# Nanobody variants against a Selenomonas immunity protein

The target was the Immunity protein 40 domain-containing protein from Selenomonas.

Target sequence: MKKIEIPSDMMKIAISLKSFGIDGCAWRARDALAVISYLSEQNAVILGGDVYKIMGNQIGTAYAGWHYDPITTKSARENIRVGEEKAVAYIRHFLQRNGDDFIYAIVFQVFINDFCLETGY

Starting nanobody, numbered sequentially along the chain: QWQLVESGGGLVQAGGSLRLSCTASGFTADILREGWYRQTAGNEREWVAFIDLNGITLYADSVKGRFTISRDNAKNTVYLQMNSLKPEDTAVYYCATKVFYGDRLYDYWGQGTPVTVSS

All structures and changes in binding were predicted by computation, and none was checked by experiment.

## Binder loops along the target's helices

Provided D30Y was present, the binder's predicted hold on the target stayed about the same. In the binder's CDR1, D30 had rested against target R92 and formed a salt bridge with it. Tyrosine gave up the bridge but touched both R92 and L33 of the target, while binder R33 gained contact with target E41. The added contacts may have offset the lost charge pair. The starting design was retained.

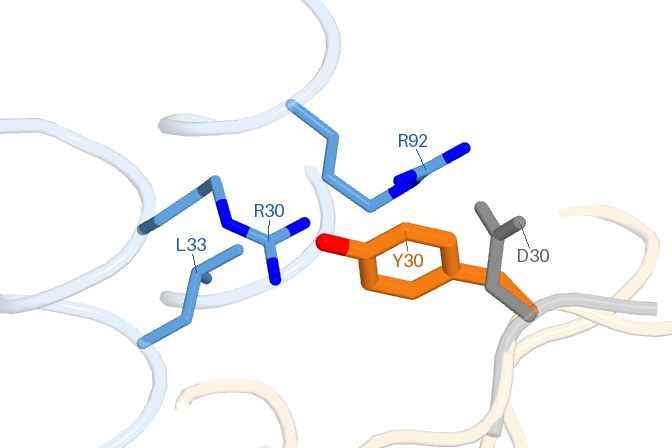
D30Y is shown near target R30, L33 and R92, with the old side chain in gray, the new one in orange and target residues in blue. In every panel, a dashed line is a polar contact in that particular model; the description keeps to bonds found in a majority of the models.

In the presence of L58Y and K98R, predicted binding was enhanced. In CDR2, Y58 kept the leucine's contacts with target P7 and Y38, and its larger ring also reached target M10. In CDR3, K98 had only grazed target E84, whereas R98 formed a salt bridge with it, despite lying near the positive target R81. Binder L53 also gained contact with target A34. Either mutation could have contributed, and both were carried forward in the best design so far.

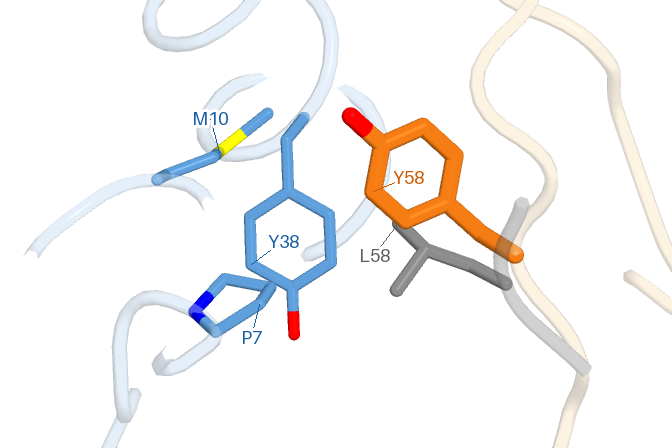
L58Y is shown with target P7, M10 and Y38.

Should L32Y be adopted, the prediction was that the target would be held more weakly. L32 in CDR1 had made a hydrophobic contact with target V88. Tyrosine kept it, reached target L33 and S37, and hydrogen-bonded to the L33 backbone. However, binder L53 lost target A34, and binder F100 lost target A89, suggesting that the bulkier ring unsettled the other loops. The mutation was dropped.

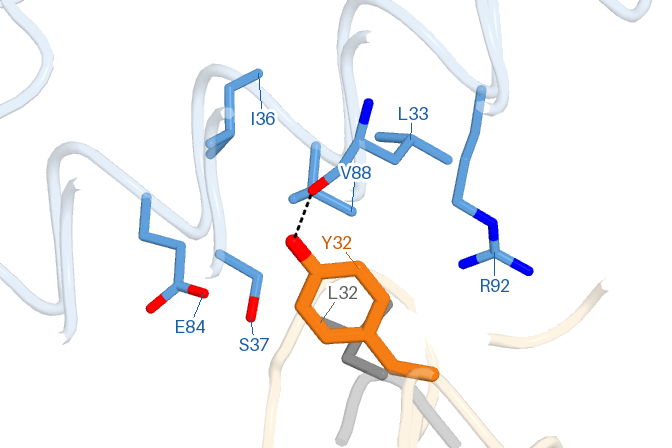
L32Y is shown among target L33, I36, S37, E84, V88 and R92.

L105I was tried next, and modelled binding fell sharply. In CDR3, L105 had lain against target E84 and E85, with backbone hydrogen bonds to target R81 and E85. Isoleucine preserved these and added contact with R81. Elsewhere, binder L32 parted from target V88, binder L53 parted from target L33, and binder R33 lost its salt bridge to target E84. Branching closer to the backbone may have altered how the binder sat. Leucine was kept.

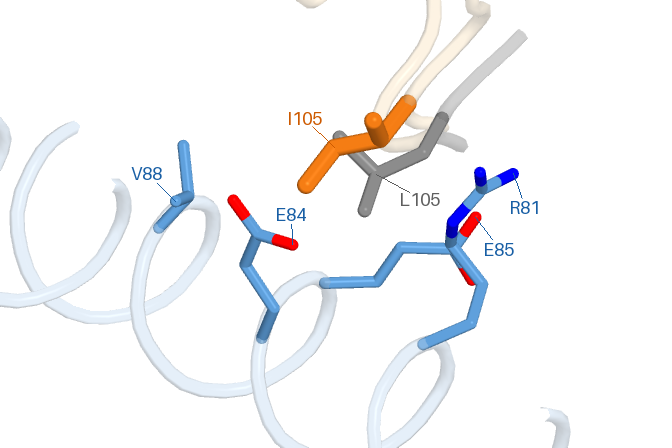
L105I is shown with target R81, E84, E85 and V88.

## CDR3 and CDR1 near target R92 and H93

When F100W and D103S were introduced into the best design so far, predicted binding was greatly weakened. Tryptophan met target V88, A89 and R92, just as phenylalanine had, but serine lost the hydrogen bond from D103 to target H93. Binder R33 also lost its bridge to target E84, and binder L53 its contacts with target L33 and A34. The effects of the two CDR3 mutations could not be separated, and neither was retained.

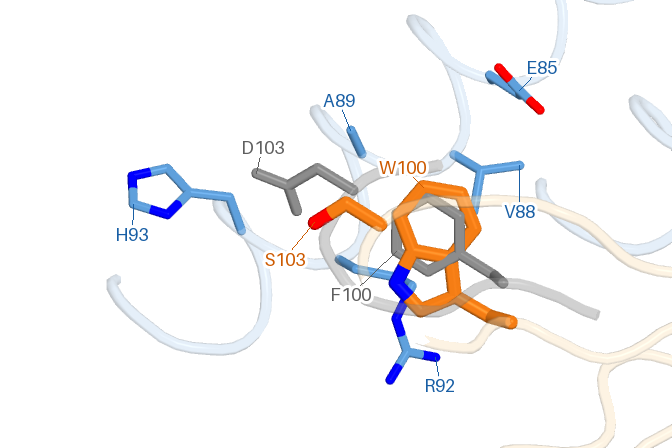
F100W and D103S are shown with target E85, V88, A89, R92 and H93.

Provided G102N was present, the binder's computed hold on the target tightened. Neither glycine nor asparagine at this CDR3 position made lasting contact with the target, so the contacts did not explain the gain. Replacing a flexible glycine may have steadied the loop. G102N joined L58Y and K98R in the best design so far.

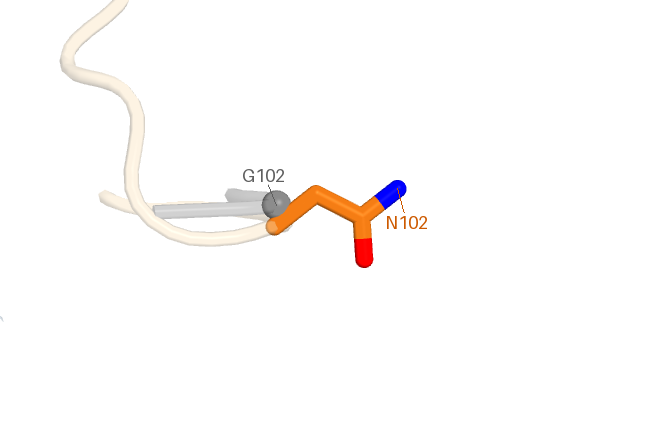
G102N is shown, with no target residue near enough to be drawn.

In the presence of D30F, modelled binding appeared diminished. Like tyrosine earlier, phenylalanine touched target L33 and R92 and gave up the R92 salt bridge. This time, binder R33 also lost close contact with target S37 and E41. That loss might explain why the two rings fared differently, although they were also tested in different backgrounds. D30F was set aside.

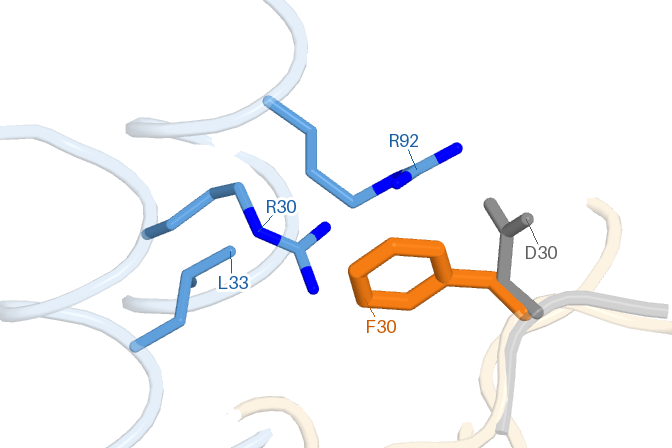
D30F is shown with target R30, L33 and R92.

Were D103H adopted, the target was expected to be held far more weakly. D103 in CDR3 had hydrogen-bonded to target H93, but the histidine variant could not be placed reliably on the target, leaving its contacts unknown. As the only mutation in this design, it suggested that a small acidic side chain suited the site better than a largely neutral ring. Aspartate was kept.

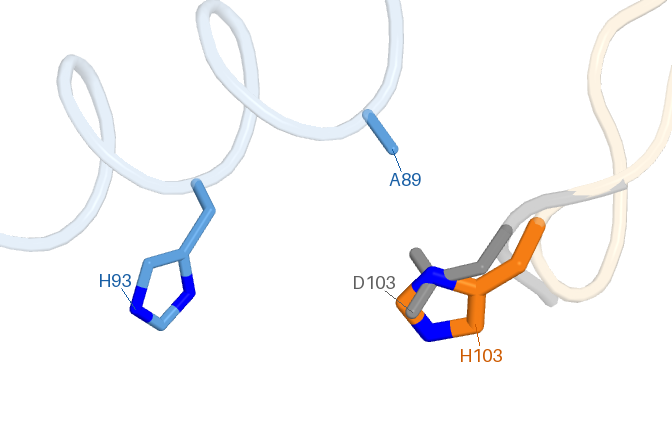
D103H is shown with target A89 and H93.

## Charge pairs at target R81, E84 and R92

R98K was tried, restoring the original CDR3 lysine, and computed binding dropped steeply. Lysine still formed a salt bridge with target E84, but the binder shifted. Framework W47 met target Y38, and binder Y58 reached target I13 and D31, while binder R33 lost its bridges to target E41 and E84. Arginine therefore seemed to support the binder's orientation in a way that charge alone did not. R98 was retained.

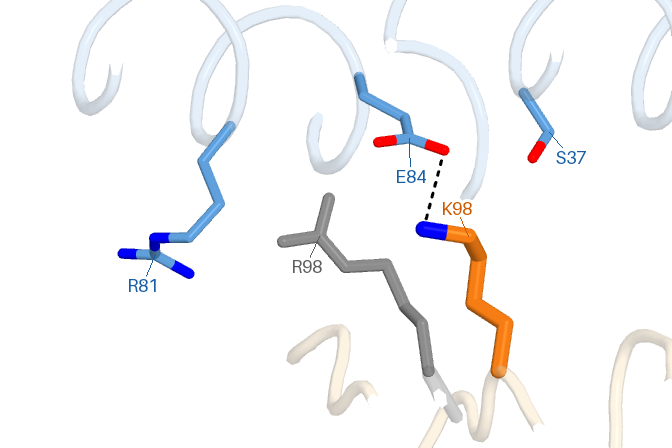
R98K is shown with target S37, R81 and E84.

When D30E and T57P were introduced, predicted binding improved. In CDR1, glutamate preserved the aspartate's contact and salt bridge with target R92. Position 57 in CDR2 had no persistent partner on the target before or after. A longer acidic side chain might have reached R92 more easily, or proline might have stiffened CDR2, but the contacts did not settle the cause. Both mutations entered the best design so far.

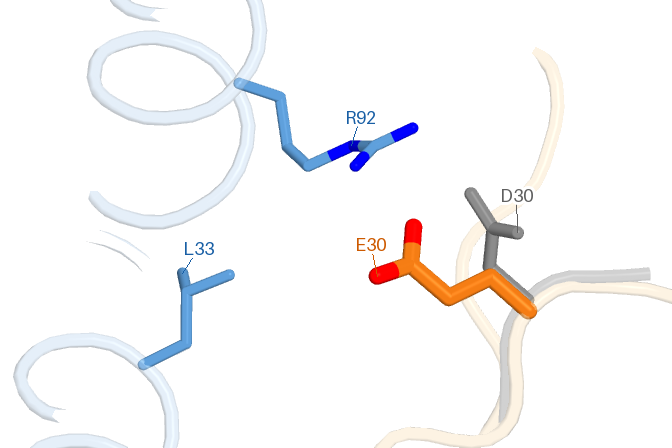
D30E is shown with target L33 and R92.

With R98Y present, the binder's predicted hold loosened. Tyrosine removed a positive charge from beside target R81, but it also lost the salt bridge to target E84 and only brushed target E41. Arginine's interactions apparently outweighed any repulsion from R81. Since lysine had kept the bridge and suffered a larger drop, the bridge was probably only part of arginine's value. R98Y was discarded.

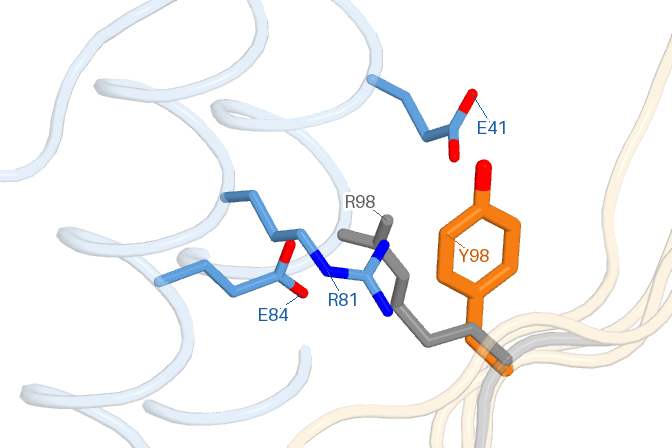
R98Y is shown with target E41, R81 and E84.

In the presence of D107G, computed binding was reduced. D107 in CDR3 had formed a salt bridge with target R81, whereas glycine made no sustained contact. The bridge from binder R98 to target E84 disappeared too. By balancing the charge of target R81, the aspartate may have helped R98 sit nearby. D107 was kept.

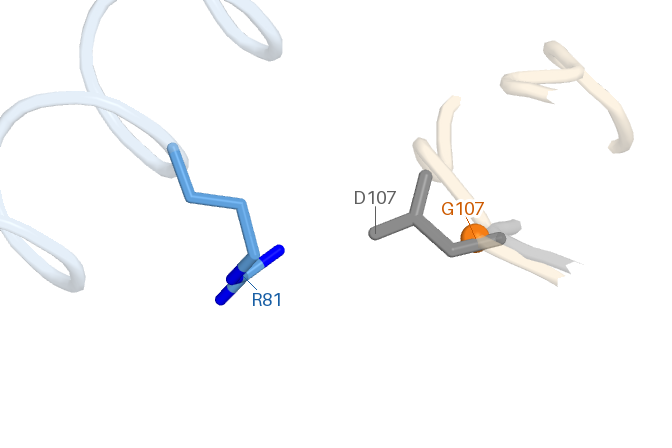
D107G is shown with target R81.

## The target surface from R30 to E41 and the E85 helix

Should R33K be adopted, the expectation was a weaker hold on the target. In CDR1, R33 had hydrogen-bonded to target S37 and bridged both target E41 and E84. Lysine kept the E41 bridge and bonded to the S37 backbone but lost E84, while framework W47 gained contact with target E41. Arginine's broad guanidinium group seemed better able to span the two acids, and it was retained.

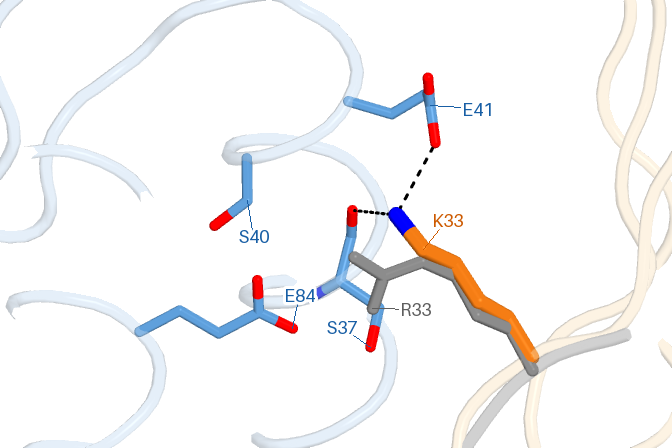
R33K is shown with target S37, S40, E41 and E84.

R33N and F100W were tried together, and modelled binding fell greatly. The short, neutral N33 kept a hydrogen bond to target S37 but neither salt bridge. W100 added target E85 to the phenylalanine's contacts. The binder moved: its R98 gained a bridge to target E41, its E30 no longer rested against target R92, and its L53 lost both target A34 and a backbone hydrogen bond to target R30. Either lost charge or added bulk could have been responsible, and both mutations were dropped.

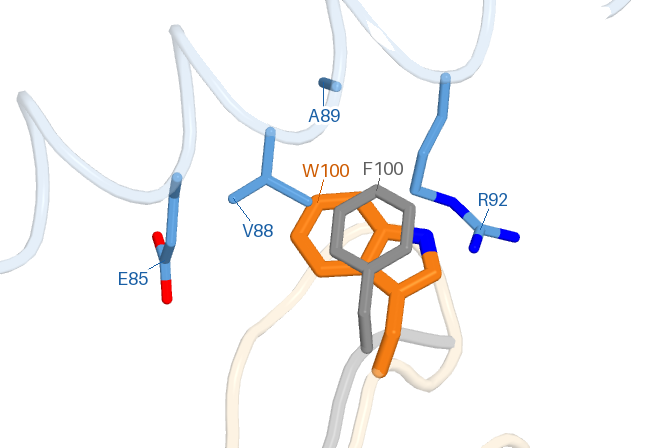
F100W is shown with target E85, V88, A89 and R92.

When L53I was introduced, predicted binding was left essentially unchanged. Like leucine, isoleucine in CDR2 lay against target R30, L33 and A34 and made a backbone hydrogen bond to R30, although binder N54 lost its bond to the R30 backbone. This patch seemed to accept either aliphatic shape, unlike the site of binder L105. The best design so far kept leucine.

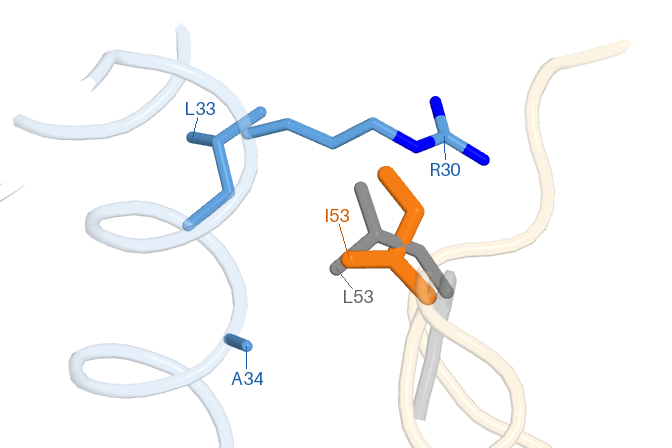
L53I is shown with target R30, L33 and A34.

With L105Y and D107Y present, the binder's expected hold loosened greatly. In CDR3, L105 had fitted against target R81, E84 and E85, and D107 had paired with R81. No dependable binding geometry emerged for this design. Crowding by the rings and loss of the acidic charge were both plausible causes, but neither was isolated. The pair was not carried forward.

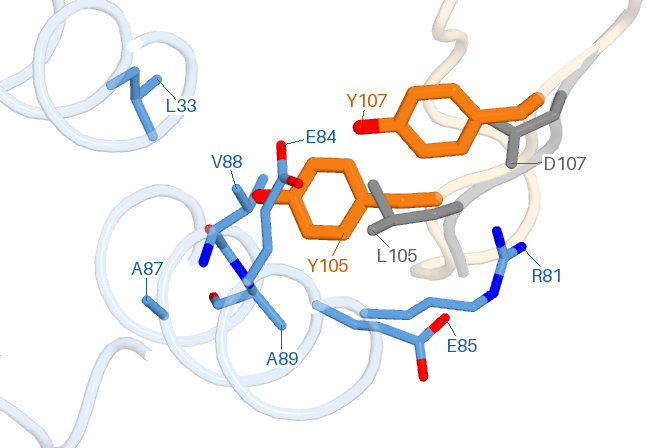
L105Y and D107Y are overlaid on the earlier design's pose, with target L33, R81, E84, E85, A87, V88 and A89.

In the presence of R33I and R104N, predicted binding was severely diminished. Binder R33 had bridged target E41 and E84, and R104 in CDR3 had bridged target E85. The variant's position on the target was too uncertain to assign contacts. Removing two positive charges that faced acidic residues was a likely cause, though the share of each was unknown. Both arginines were kept.

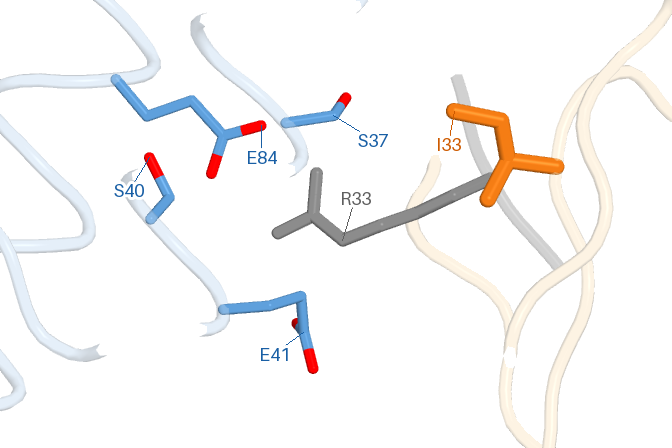
R33I is overlaid on the earlier design's pose, with target S37, S40, E41 and E84.

## The whole interface

The best design overall carried D30E, T57P, L58Y, K98R and G102N. It ranked far above the starting design in predicted binding, and its interface was modelled with confidence.

Final sequence: QWQLVESGGGLVQAGGSLRLSCTASGFTAEILREGWYRQTAGNEREWVAFIDLNGIPYYADSVKGRFTISRDNAKNTVYLQMNSLKPEDTAVYYCATRVFYNDRLYDYWGQGTPVTVSS

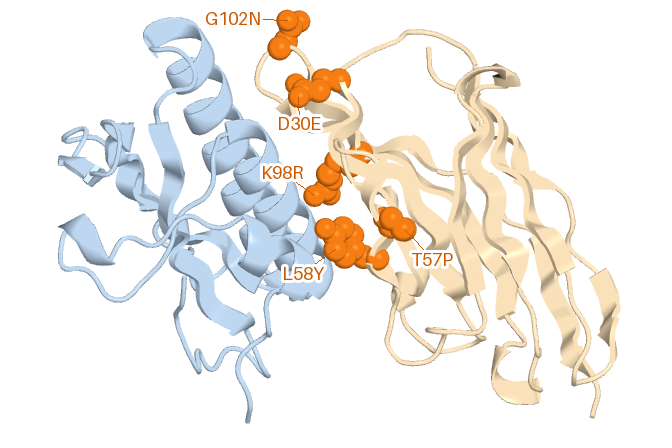
The final complex is shown with the target in pale blue, the binder in pale orange and the side chains that differ from the start as orange spheres.

The predictions favored a binder that matched the charges on the target's helices. Arginine was preferred at binder position 33, spanning target E41 and E84, and at 98, facing E84. Aspartate suited binder positions 103 and 107, opposite target H93 and R81. An acid at binder position 30 paired with target R92, although tyrosine was tolerated. Binder R104 paired with target E85 but was never changed alone.

Around these charges, the favored binder had leucine at 32 against target V88, leucine at 105 against target R81, E84 and E85, and leucine or isoleucine at 53. It also placed Y58 on target P7, M10 and Y38, and F100 on target V88, A89 and R92, though neither position was tested by itself. Away from direct contact, N102 was favored, as was P57 in combination with E30.

The predictions argued against lysine in place of binder R33 or R98, isoleucine at 105, histidine at 103, glycine at 107, phenylalanine at 30, and tyrosine at 32 or 98. Both designs containing W100 also fared poorly. Extra contacts at one position did not raise predicted binding when they came at the expense of those made by the other loops.